The starting design was a 66-residue minibinder that laid its third strand alongside a strand of its target, a PAAR motif-containing protein from Enterobacterales. Every structure and outcome here was computed, and none came from an assay.

Target sequence: MSGPIVTDGDILQFEPQFGHRQVKIPIPGKIIGTGHAQVNGKKVCILGDEKRVTVTATYTTIIHMTPGIGTLTISLLDISQQALQCTSGAALIIKGKRFTAIFTPRVPAMNNTVIPPQPDILTPSLGTGSFITQQNFSTVN

Starting design: DPPLIIDVEGLSSDEINARIAAARRAGRRDIRLVKRSNPSRVMTLTFDEGAKPGEFRPPLDWFLSN

This is the structural model for those sequences.
């Protein structure tokens, strides 16, 4: 168990490759912490908080160059991201390694080089992401 | 009202968590962890009014090793 505590407002960083899709995130997502304690003025994140993450993203594929739109969610935290013995209402979320993420298309990317134009499939695809922690240990008096 | 300061120098994670729990039982909701050898290294803890003493056991390894 190691790494900084994930706290309210920490930024999510997703790897862009989700199966056959290249994902772009115009506005980075945040996790909202609901723990019963604050570290450096931010509520700690607890297990369950990751399930409320939803991030809007665009995407393309090798042949679908007209971008589609979809949502990114966290499917599963890695065990290295779960501080099961360090609770605040529930186990704490820590930075750890990478979580498993899901990209779910809402508006499919399109291949407009064929007639008729062909949409991408709507099957969700898997990827990964990480937390960008804002934990501050220095005194800023 | 200033926070309760706990100097963590030379203490284990268990000892620090025990002191946090004791401060919480004494009604303190604002605790500041410092290392006297590196006073710029600070961790502040603030607890919700309804938070149970001893409930929060922060993972201190990263803070203590850096």
């Amino acid at each position: 168990m190691s790494g900084p505590i994930v706290t309210d407002g920490d930024i999510l960083q997703f790897e862009p490759q989700f199966g056959h899709r290249q994902v772009k995130i115009p506005i980075p997502g945040k996790i909202i912490g609901t723990g019963h304690a604050q570290v450096n003025g931010k509520k700690v994140c607890i297990l369950g908080d990751e399930k409320r993450v939803t991030v809007t993203a665009t995407y393309t594929t090798i042949i679908h160059m007209t971008p589609g739109i979809g949502t990114l969610t966290i499917s599963l935290l890695d065990i290295s991201q779960q501080a099961l013995q360090c609770t605040s209402g529930a186990a704490l979320i820590i930075k750890g390694k990478r979580f498993t993420a899901i990209f779910t298309p809402r508006v499919p990317a399109m291949n407009n080089t064929v007639i008729p134009p062909q949409p991408d499939i709507l099957t969700p695809s898997l990827g990964t992401g990480s937390f960008i922690t804002q934990q501050n240990f220095s005194t800023v008096n | 009202d200033p926070p309760l300061i706990i100097d963590v120098e030379g203490l284990s994670s268990d000892e620090i968590n025990a002191r946090i729990a004791a401060a919480r039982r004494a009604g303190r909701r604002d605790i500041r962890l410092v290392k006297r050898s590196n006073p710029s290294r600070v961790m502040t803890l603030t607890f919700d009014e309804g938070a149970k003493p001893g409930e929060f056991r922060p993972p201190l390894d990263w803070f203590l090793s850096n």

Binder residues T44, T46 and D48 made backbone hydrogen bonds with target N40, Q38 and H36. In the following loop, binder F56 rested against a largely hydrophobic target patch including A37, V39 and L92, while W62 and F63, on the binder's second helix, met target F137.

The first mutation, E55D, likely made a looser binder than the start. This loop glutamate had hydrogen-bonded to target H36 and leaned on S88. Aspartate kept the bonds to target T87 and G89 but lost those two contacts, perhaps because it is one carbon shorter.

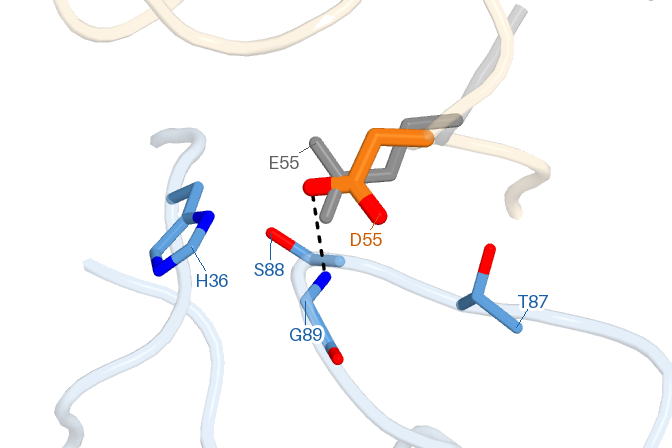
E55D, with the old side chain in gray, the new one in orange, and target H36, T87, S88 and G89 in blue. In every panel, a dashed line is a polar contact in that particular model; the description keeps to bonds found in a majority of the models.

Once S40D was introduced, the predicted interaction persisted about unaltered. The loop serine had only grazed target S138 and T139, whereas aspartate formed a backbone hydrogen bond with T139. Binder E55 meanwhile lost its bond to target H36, possibly offsetting the gain. The start remained the running best.

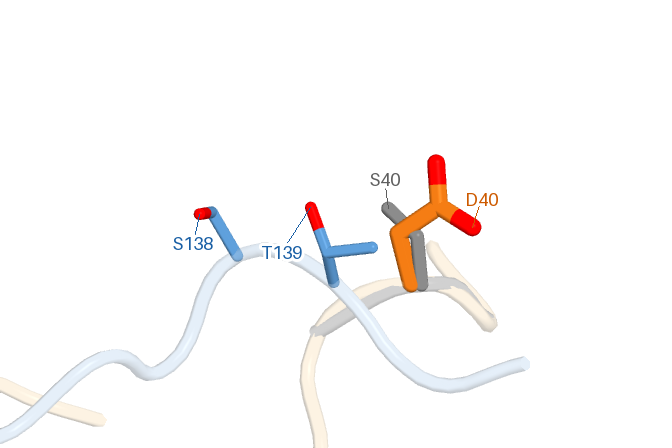
S40D beside target S138 and T139.

With E55I, the binder was expected to grip more loosely than the running best. Isoleucine has no polar group on its side chain, and the position's hydrogen bonds to target H36, T87 and G89 all disappeared. Together with the aspartate result, this suggested that both reach and polarity mattered here.

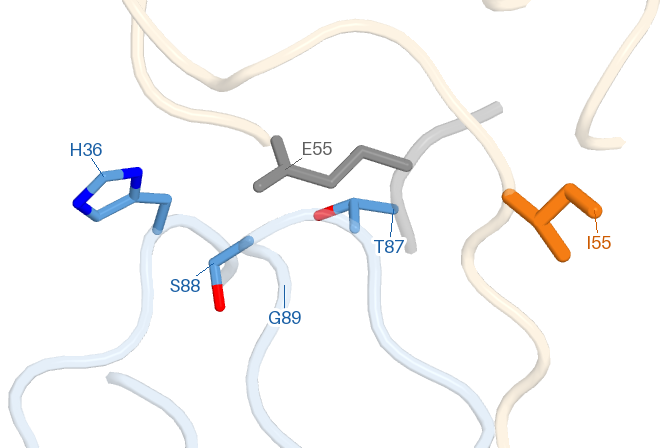
E55I with target H36, T87, S88 and G89.

Benchmarked against the running best, A51R ranked lower for predicted binding. The loop alanine had hardly reached target H36, while arginine lay against it and hydrogen-bonded to it. However, binder E55 lost its bond to that histidine and its packing against target S88, so arginine may simply have displaced a useful neighbor.

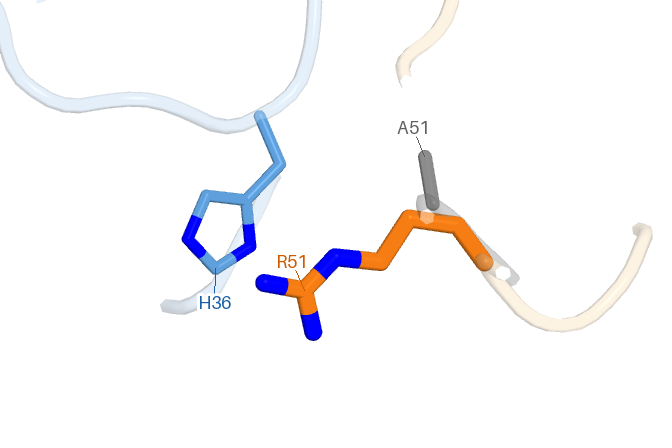
A51R next to target H36.

Compared with the running best, D48N+R57L+P59V showed a large loss of predicted affinity. Binder D48 had paired with target H36, R57 had skimmed the loop around target Q85, and P59 had rested on target I5 and C86. The new design could not be placed reliably on the target, and no single mutation could be blamed.

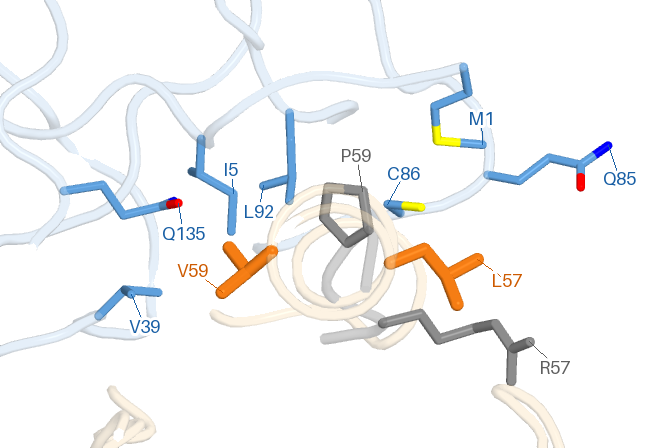
P59V and R57L laid onto the earlier design's pose, with target residues including I5, Q85, C86 and L92.

M43E+F47S+D48N likely made a far looser binder than the running best, again with no dependable binding arrangement. On the third strand, binder M43 had covered target V39 and F137, and F47 had covered target A37. Putting polar groups against these nonpolar residues was a plausible cost, although D48N, shared with the previous design, could also have contributed.

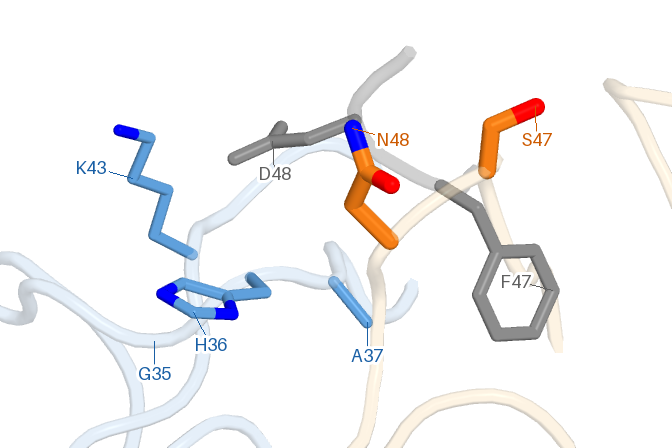
D48N and F47S laid onto the earlier design's pose, near target G35, H36, A37 and K43.

Once L45A was introduced, the modelled interaction weakened. This strand leucine had only brushed target Q38 and V39, and alanine still brushed Q38, so direct contacts explained little. Binder F56 lost contact with target V44, hinting that leucine helped support the surrounding packing.

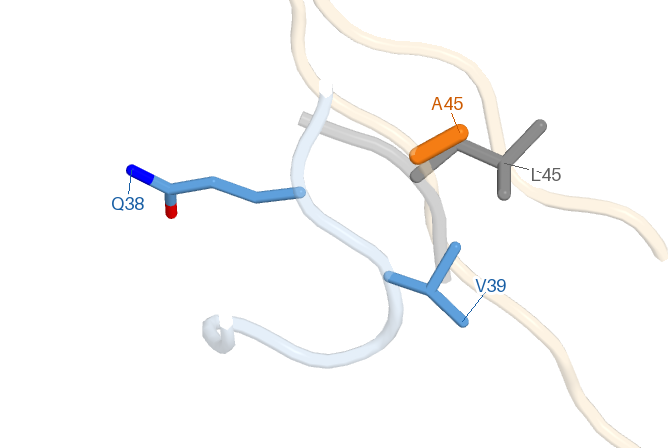
L45A beside target Q38 and V39.

With R57N, the binder was predicted to grip more tightly than the running best. Arginine had made only glancing contacts, but asparagine settled against target Q85 and C86 and hydrogen-bonded to the Q85 backbone. A compact amide apparently suited this loop better than a long, charged side chain. Binder F56 and P58 also gained contact with target I5, although E55 lost its bond to target H36. This design became the running best.

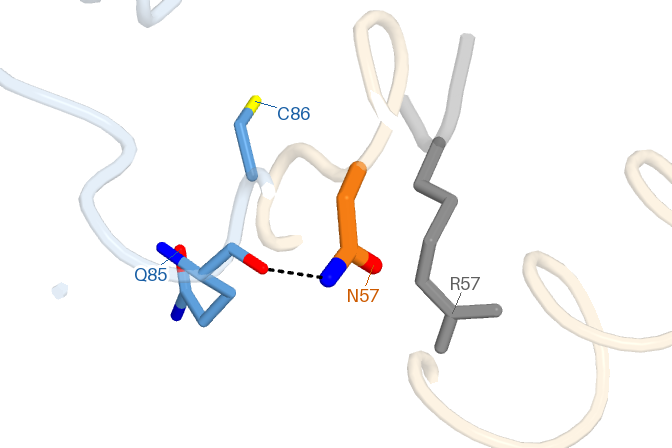
R57N with target Q85 and C86.

Against that new running best, M43E+E55D+D61E ranked lower for computed binding. Binder position 43 traded packing on target V39 for a hydrogen bond to N40 and contact with F137. Binder D55 leaned on target S88, while position 61 stayed peripheral. The binder shifted, and its N57 lost hold of target Q85, which may have mattered, but the mutations' effects could not be separated.

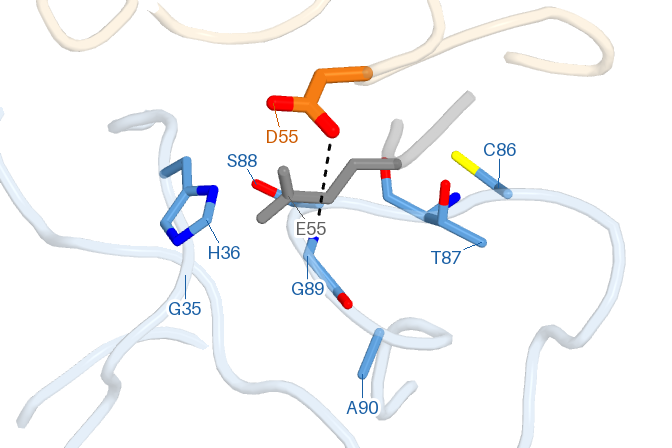
E55D among target residues including H36, T87, S88 and G89.

Compared with the running best, the binder carrying P58F showed a gain in predicted affinity. Proline had touched target I5 and L92, whereas phenylalanine touched only L92, so the local contacts did not explain the gain. Removing proline's rigid ring may have let the loop resettle, since binder E55 gained a backbone bond to target G89 and F56 reached target G35. P58F was carried forward with R57N.

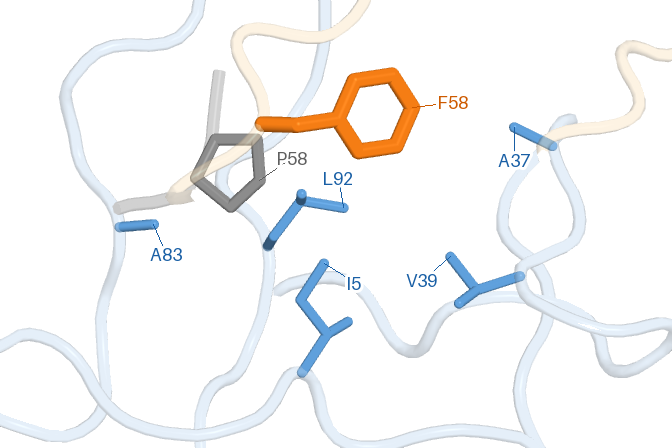
P58F with target I5, A37, V39, A83 and L92.

On this background, E55D likely made a far looser binder than the running best. The backbone-to-backbone bond with target G89 gave way to one from the aspartate side chain. Farther off, binder S40 and V42 lost backbone bonds to target V140 and S138, suggesting that a small change in one loop could disturb another.

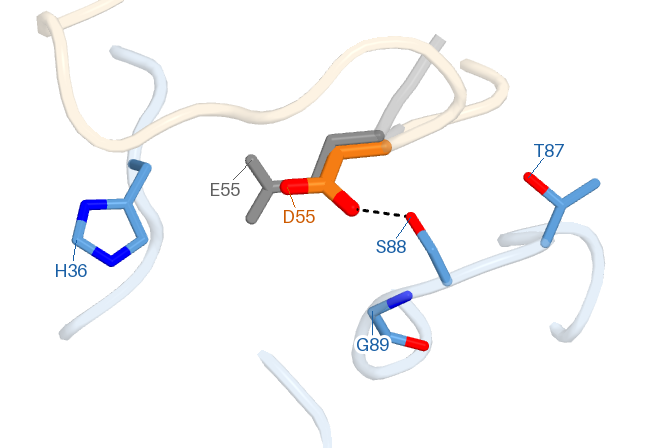
E55D near target H36, T87, S88 and G89.

Once D61A was introduced, the predicted interaction weakened sharply. This helix aspartate had made only faint contact with target M1 and S2. With alanine, the binder shifted, bonding its A61 backbone to target T139 and losing the backbone bonds from its S40 and V42. Aspartate may have helped set the binder's orientation, though its sparse contacts did not show how.

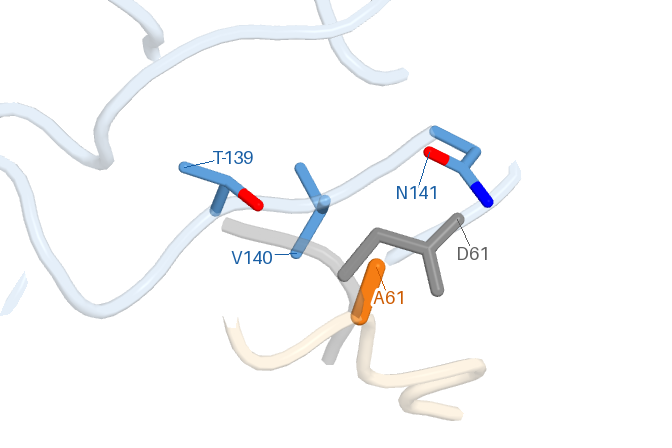
D61A, with the old binder laid onto the new pose, beside target T139, V140 and N141.

With T44K+F56Y+W62D, the binder was expected to grip more tightly than the running best. Lysine kept the strand's backbone bonds to target N40 and added packing against it. Tyrosine retained phenylalanine's contacts with target H36, A37, I46 and L92, and its hydroxyl bonded to the H36 backbone. Aspartate gave up tryptophan's contacts with target M1 and G3, stayed against P4 and hydrogen-bonded to Q135. Binder S40 and V42 also switched backbone partners to target T139 and F137. No mutation could take sole credit, and all three joined the running best.

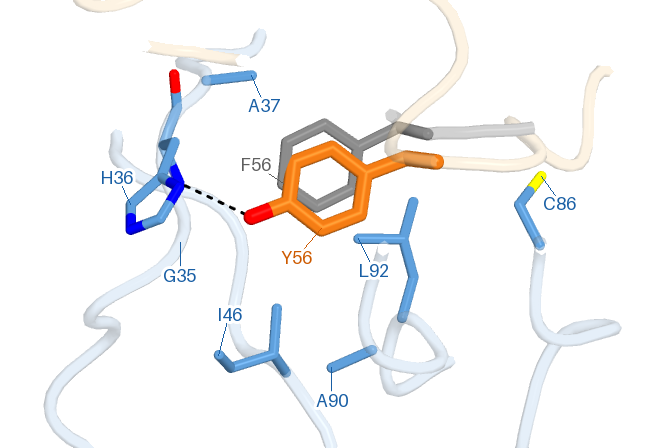
F56Y among target residues including H36, A37, I46 and L92.

Benchmarked against this running best, D61S ranked about equally for predicted binding and was not kept. By now, binder D61 hydrogen-bonded to target S2 and the G3 backbone, and serine preserved the S2 bond. A small polar group seemed sufficient, although alanine had been tried only on an earlier background.

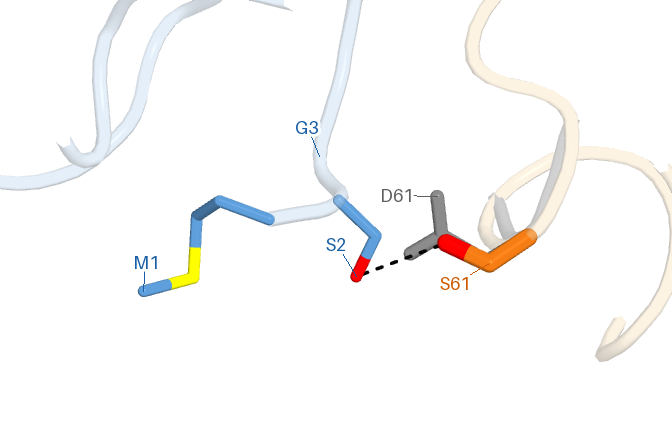
D61S beside target M1, S2 and G3.

Compared with the running best, V42Q showed a loss of modelled affinity. Valine, just before the binder's third strand, had made a backbone bond with target F137 and rested against T139. Glutamine did neither. Valine's branched side chain favors an extended backbone, which may have helped maintain that pairing.

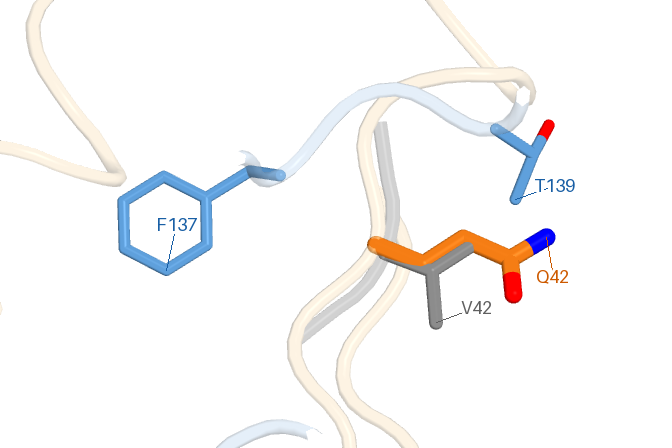
V42Q with target F137 and T139.

K44F likely made a far looser binder than the running best. The backbone bonds to target N40 survived, but lysine's packing against it vanished. Binder E55 also lost its hold on target H36, and Y56 lost target I46. A rigid ring probably suited this polar spot less well than flexible lysine.

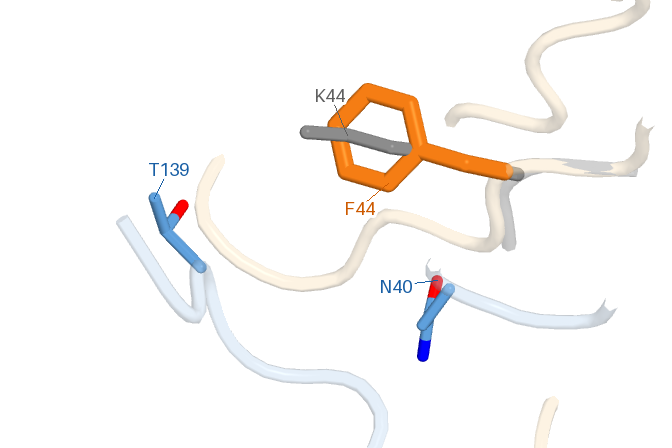
K44F beside target N40 and T139.

The best design overall carried T44K+F56Y+R57N+P58F+W62D. It ranked far above the start for predicted binding, and its interface was modelled with confidence.

Final design: DPPLIIDVEGLSSDEINARIAAARRAGRRDIRLVKRSNPSRVMKLTFDEGAKPGEYNFPLDDFLSN

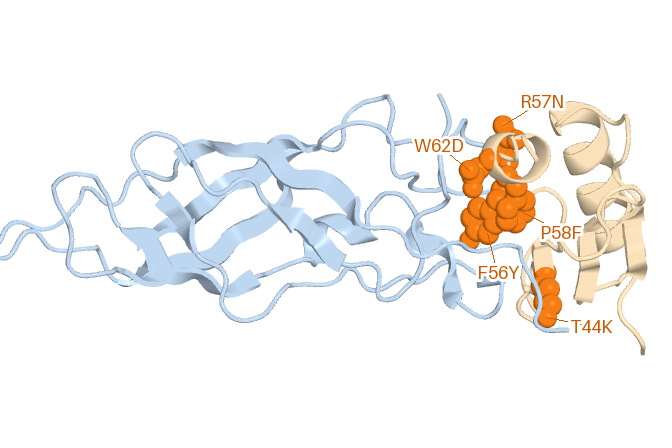
The whole final complex, with the target in pale blue, the binder in pale orange, and side chains that differ from the start as orange spheres.

For this target, the predictions favored backbone pairing from binder positions 44, 46 and 48 to target N40, Q38 and H36, extended by binder 40 and 42 to target T139 and F137. Nonpolar binder side chains flanked that pairing: M43 and F63 on target F137, F47 on target A37, F58 on target L92, and P59 on target I5. The preferred binder residues included valine at 42, glutamate at 55, asparagine at 57, phenylalanine at 58, and aspartate or serine at 61, with K44, Y56 and D62 favored as a set.

The predictions argued against aspartate or isoleucine at binder position 55, glutamine at 42, phenylalanine at 44, arginine at 51, and the combinations that made 43 acidic or replaced P59. They also disfavored trimming binder L45 or D61 to alanine, even when those residues had little contact with the target.